The binder covered a broad surface of a DUF1795 domain-containing protein from Rufibacter: a helix bearing aromatic and methionine side chains, the neighbouring strands, and loops rich in charged residues. The binder itself was a 92-residue miniprotein.

Target sequence: MNRTYLIALLVPFLFAFAPPKLKKVTVAKNVALSIPQNFEVMPDDGIAREYPAARKPLGIYTSPDGQIDISVNQRESTFPANDLDMLLPFYKASIQRMFTEVQFLKEEKQKINGRDFLVYEFVSTVRDERSTRSLAPVRKYTLIQYTFLKGQMVIFSFNAPAQLQNQWQETARAVMATASVK

Starting binder: SAKELAEKLEAMTPEELVQVFRDFTAGFKELVGLPVSAELDDDRNSVVELTYKGKTYRMTMTAEQMRNDLFNLLSSFQGDDKTAGRWFARNQ

All structures were computer models, and binding effects were predicted by scoring them, without any measurement. Each variant was compared with the parent sequence, meaning the best design up to that point.

## Variant 1: positions 32 and 57

The binder's valine 32 was mutated to leucine and tyrosine 57 to phenylalanine. Val32 had grazed target Pro89, while Tyr57 had packed against target Asp83 and Met86 and hydrogen-bonded to the former. The pair was predicted to be severely damaging, and no reliable binding pose emerged. Loss of the tyrosine hydroxyl or the extra bulk of leucine could have been responsible.

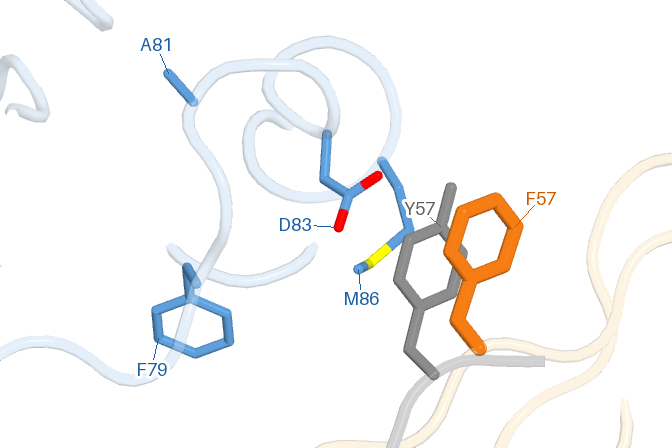
Tyrosine 57 (gray) to phenylalanine (orange), with target Phe79, Asp83 and Met86 in blue. Only one of the repeated predictions is pictured each time, with dashes for its possible hydrogen bonds; the text goes by what most predictions agree on, which may be fewer bonds.

## Variant 2: position 86

Binder arginine 86, which rested against target Val126, became asparagine. The mutation was predicted to be neutral and was not kept. Asn86 still met Val126, suggesting that this contact needed neither arginine's length nor its charge.

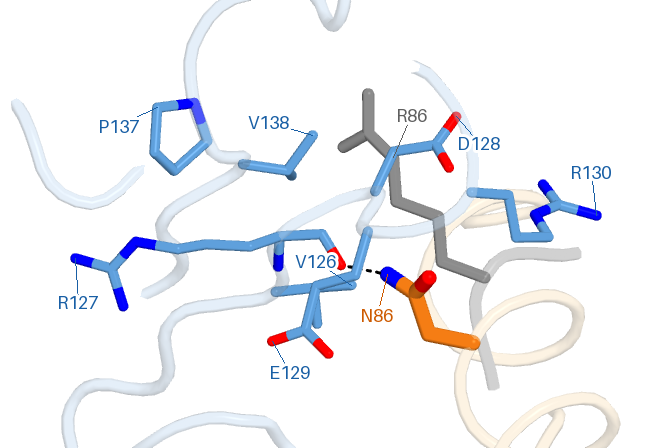
Arginine 86 to asparagine, with target Val126 through Arg130.

## Variant 3: positions 31 and 73

Binder leucine 31, against target Pro89 and Lys92, became methionine, and leucine 73, against target Met98, became isoleucine. Together they were predicted to be tolerated, without a gain that would displace the parent sequence. Both kept their partners and Met31 also reached target Ala93, a gain perhaps offset by losses such as binder Asn68's hydrogen bond to target Arg55.

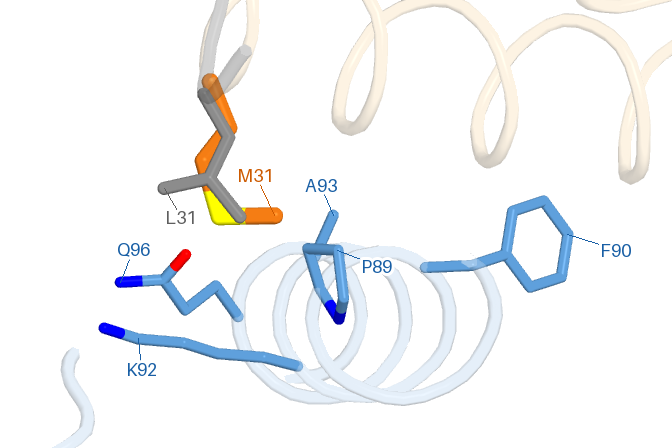
Leucine 31 to methionine, with target Pro89, Lys92 and Ala93.

## Variant 4: position 31

Leucine 31, which lay in the binder's second helix against target Pro89 and Lys92, was mutated to glutamate. This was expected to enhance affinity greatly, and the variant became the parent sequence.

Glu31 only brushed target Ala93, Gln96 and Arg97, and binder Glu30 lost its salt bridge to Arg97. However, binder Phe28 moved from target Pro89 to Ala93 and Ser94, and the backbone of binder Phe24 gained a hydrogen bond to Arg97. A side chain that prefers water may have let the second helix seat itself better.

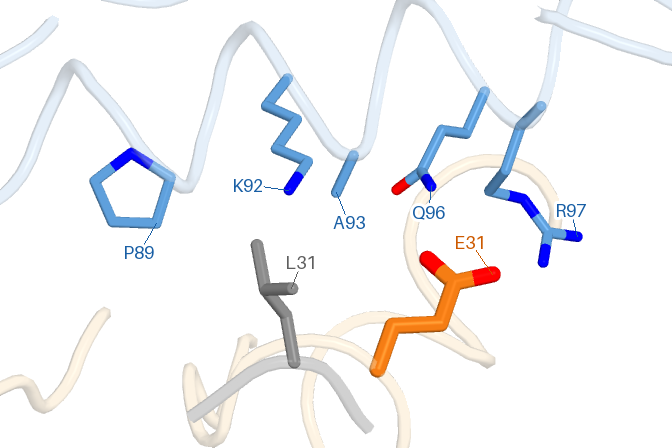
Leucine 31 to glutamate, with target Lys92, Ala93, Gln96 and Arg97.

## Variant 5: position 86

Binder arginine 86, now only skimming target Met98 through Thr100, Val126 and Arg127, became tyrosine. The variant was far inferior by the score and was dropped. The ring packed along target Val126, Arg127 and Asp128, but the newly gained contacts of binder Phe24 and Phe28 disappeared, possibly outweighing the local gain.

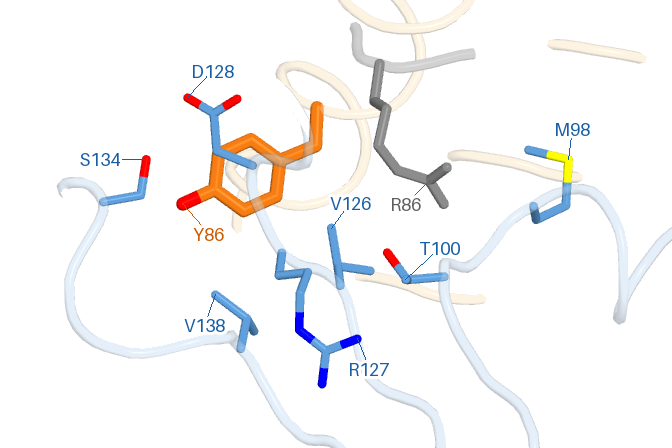
Arginine 86 to tyrosine, with target Val126, Arg127 and Asp128.

## Variant 6: positions 61 and 64

The binder's methionine 61 was changed to tyrosine and glutamate 64 to aspartate. Met61 had lain against target Thr78 and Phe79, and Glu64 had formed a salt bridge with target Arg55. Predicted to be strongly deleterious, the pair was discarded. Asp64 kept the bridge, but Tyr61 made only faint contact and the second helix lost its new seating. A rigid ring may have fitted less well than flexible methionine, though neither mutation was tested alone.

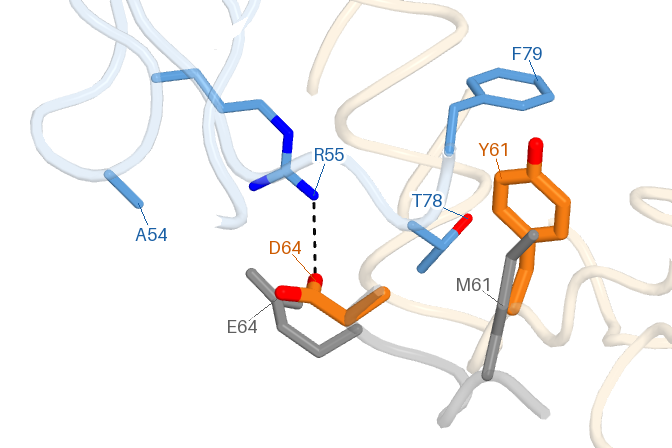
Methionine 61 to tyrosine and glutamate 64 to aspartate, with target Arg55, Thr78 and Phe79.

## Variant 7: position 74

Binder leucine 74, in contact with target Met98, was mutated to arginine. This was expected to reduce affinity sharply, so leucine stayed. No dependable pose was available to inspect, but placing a charge against a nonpolar side chain was a plausible cause.

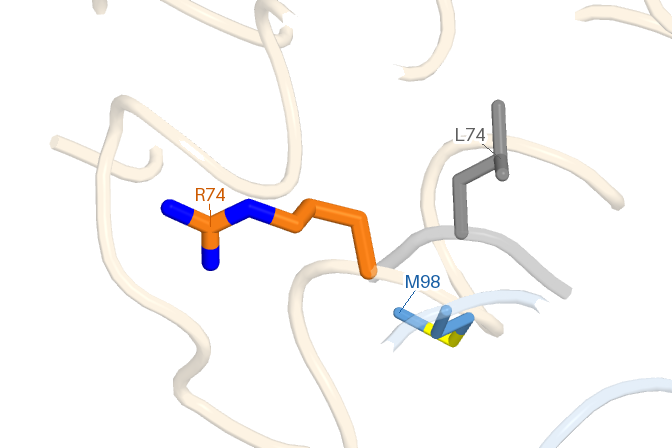
Leucine 74 to arginine, with target Met98.

## Variant 8: position 3

In the binder's first helix, lysine 3 became arginine. The lysine had lightly touched target Arg49, Glu50 and Pro52. The mutation was predicted to be damaging and was set aside. Arg3 hydrogen-bonded to the target backbone at Ala48, Arg49 and Glu50, which apparently did not make up for contacts lost by binder Phe24 and Phe28.

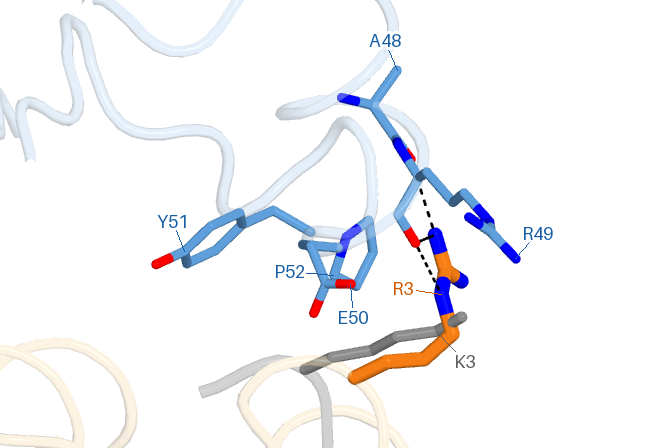
Lysine 3 to arginine, with target Ala48 through Pro52.

## Variant 9: positions 64 and 71

Binder glutamate 64 and phenylalanine 71 were both mutated to tyrosine. Glu64 had paired with the charge of target Arg55, and Phe71 had leaned on target Arg55 and Arg75. By the score, the result was inferior, and the parent sequence stood. Tyr64 merely grazed target Glu76, while Tyr71 met target Pro52 and Arg55. The missing salt bridge may have contributed, as may another loss of the second helix's seating.

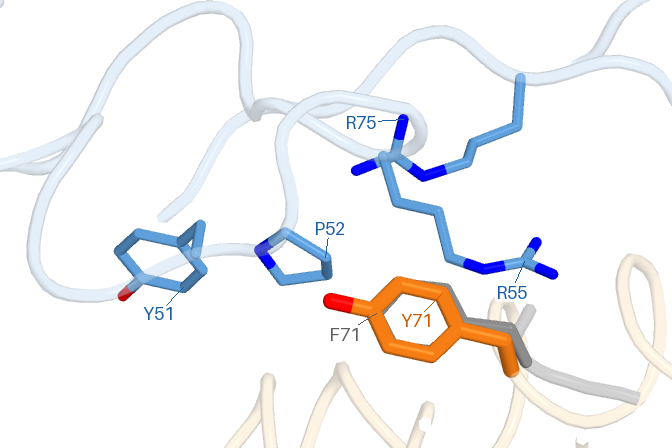
Phenylalanine 71 to tyrosine, with target Pro52, Arg55 and Arg75.

## Variant 10: position 73

Binder leucine 73, which in this parent sequence sat against target Phe90 and Tyr91, became isoleucine. A large reduction in affinity was predicted, and leucine was retained. Ile73 contacted target Met98 instead, and binder Leu50 and Met61 lost contact with target Phe90 and Phe79, respectively. The same mutation had been tolerated alongside Met31, when Leu73 was packed against Met98, so leucine's shape may have mattered more once it reached the aromatic patch.

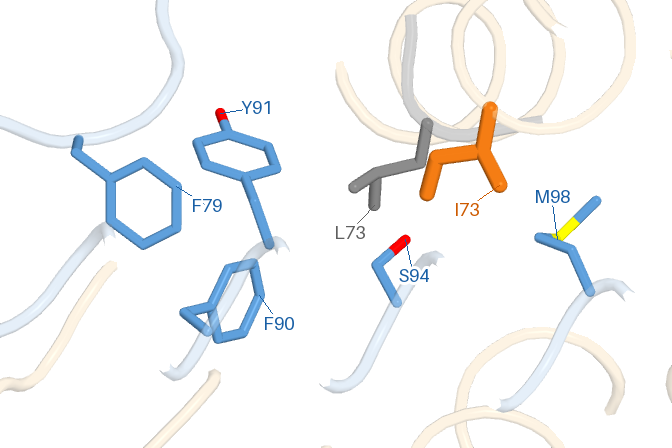
Leucine 73 to isoleucine, with target Phe90, Tyr91 and Met98.

## Variant 11: positions 82 and 86

This variant combined binder lysine 82 to asparagine with arginine 86 to tyrosine. Lys82 had no consistent partner, and Arg86 had loosely bordered the target around Phe99 and Val126. The combination was predicted to be deleterious and was not adopted. Asn82 likewise found no partner, while Tyr86 met target Val126 and Asp128. Contacts lost by binder Phe24 and Phe28 again offered a possible explanation.

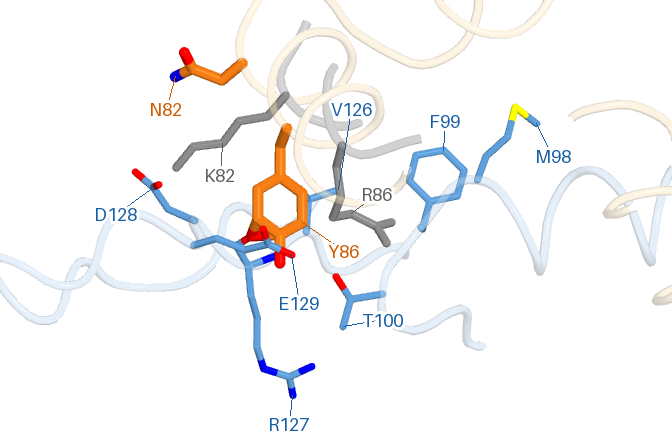
Lysine 82 to asparagine and arginine 86 to tyrosine, with target Phe99, Val126 and Asp128.

## Variant 12: position 2

Binder alanine 2, which touched target Tyr51, was mutated to tyrosine. The change was predicted to be highly damaging and was left behind. Tyr2 kept that contact and added a backbone hydrogen bond with target Glu50. Farther away, binder Phe28 parted from target Ser94 and Arg97, and binder Val32 from target Ala93, suggesting that bulk at one edge disturbed packing elsewhere.

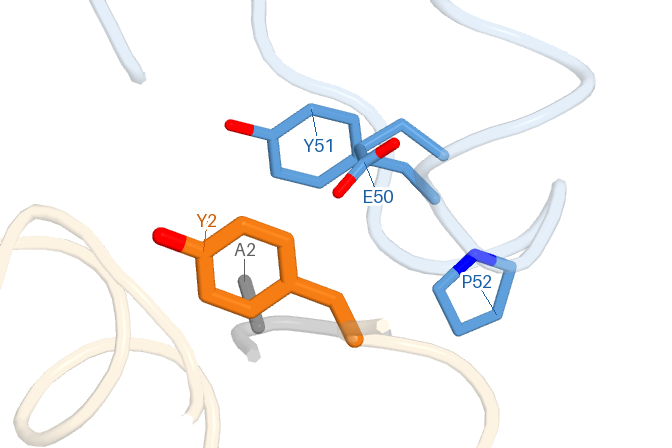
Alanine 2 to tyrosine, with target Glu50, Tyr51 and Pro52.

## Variant 13: position 77

Phenylalanine 77, in a binder loop, became serine. Its ring had nestled among target Ile95, Met98, Phe99, Phe122 and Ile144. Affinity was expected to fall, and the parent sequence was kept. The pose shifted, leaving Ser77 in slight contact with target Asp69, Lys140 and Asn159. A small polar residue probably could not fill the hydrophobic site.

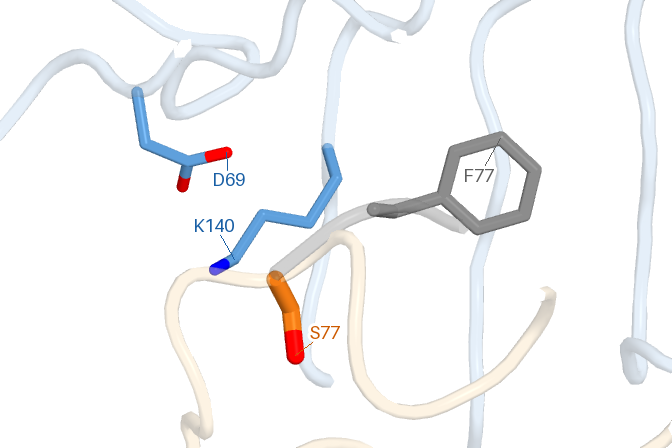
Phenylalanine 77 to serine, with the old binder overlaid on the new pose beside target Asp69 and Lys140.

## Variant 14: position 32

Binder valine 32, now packed against target Pro89 and Ala93, was changed to leucine on its own. The score placed this variant far below the parent sequence, which remained in place. Leu32 held only Pro89, and binder Met61 and Asp69 lost contact with target Phe79. The longer side chain may have fitted poorly against the target helix, which would also agree with variant 1.

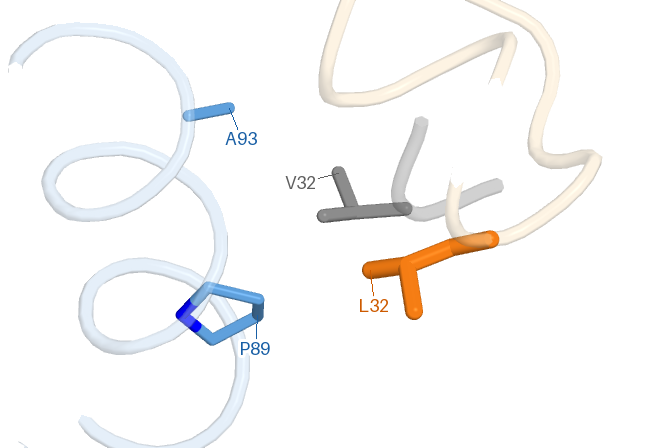
Valine 32 to leucine, with target Pro89 and Ala93.

## Variant 15: positions 79 and 86

The binder's glycine 79 was mutated to alanine and arginine 86 to tyrosine. Gly79, in a loop, had grazed target Lys140, and Arg86 had skimmed the target around Phe99 and Val126. The pair was predicted to be highly advantageous, and this variant became the parent sequence.

Ala79 packed against target Asp69 and hydrogen-bonded to it through its backbone. Tyr86 lay along target Val126 through Asp128, hydrogen-bonding to the backbone of Arg127. Binder Phe77 left target Phe99 and Phe122 but gained a backbone hydrogen bond to target Ser157. Since Tyr86 alone had fared badly, Ala79 made the difference, perhaps by stiffening the loop. Whether it would have helped without Tyr86 was not tested.

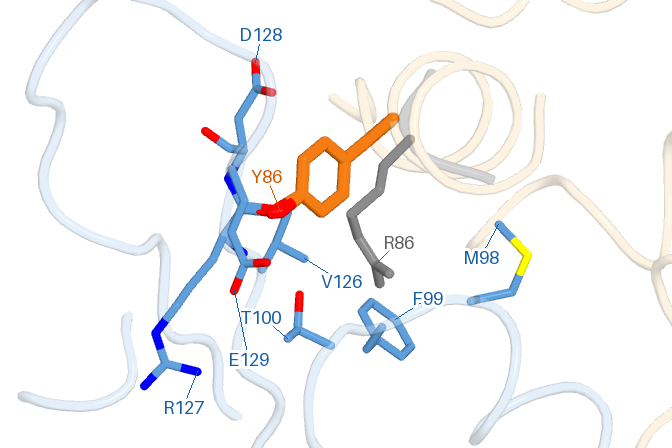
Arginine 86 to tyrosine, with target Phe99, Val126, Arg127 and Asp128.

## The resulting design

The best design carried leucine 31 to glutamate, glycine 79 to alanine and arginine 86 to tyrosine, and was far superior to the start by the score.

Final binder: SAKELAEKLEAMTPEELVQVFRDFTAGFKEEVGLPVSAELDDDRNSVVELTYKGKTYRMTMTAEQMRNDLFNLLSSFQADDKTAGYWFARNQ

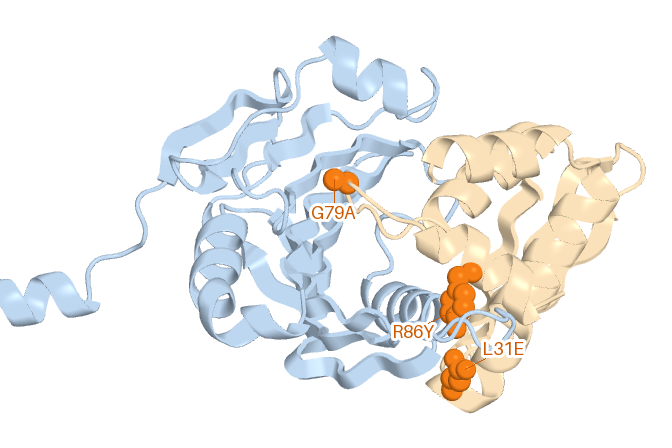
The final complex, with the target in pale blue, the binder in pale orange and the mutated side chains as orange spheres.

The predictions favored closely fitting hydrophobic side chains along the target helix: binder Phe24 and Phe28 near target Ser94 and Arg97, compact Val32 against target Pro89 and Ala93, and Leu73 among target Phe79, Phe90 and Tyr91. They also preferred nonpolar leucine at binder position 74 and an aromatic ring at 77. Around this core, they favored glutamate at 31 and alanine at 79 together with tyrosine at 86. Binder Tyr57 and Met61 covered the target around Asp83 and Phe79, though each was changed only in a pair.

The predictions argued against added bulk at binder positions 2 and 32, arginine at 3 or 74, isoleucine at 73 alongside Glu31, serine at 77, and Tyr86 without Ala79. New contacts at the rim were not favored when they came with poorer seating of the binder's second helix.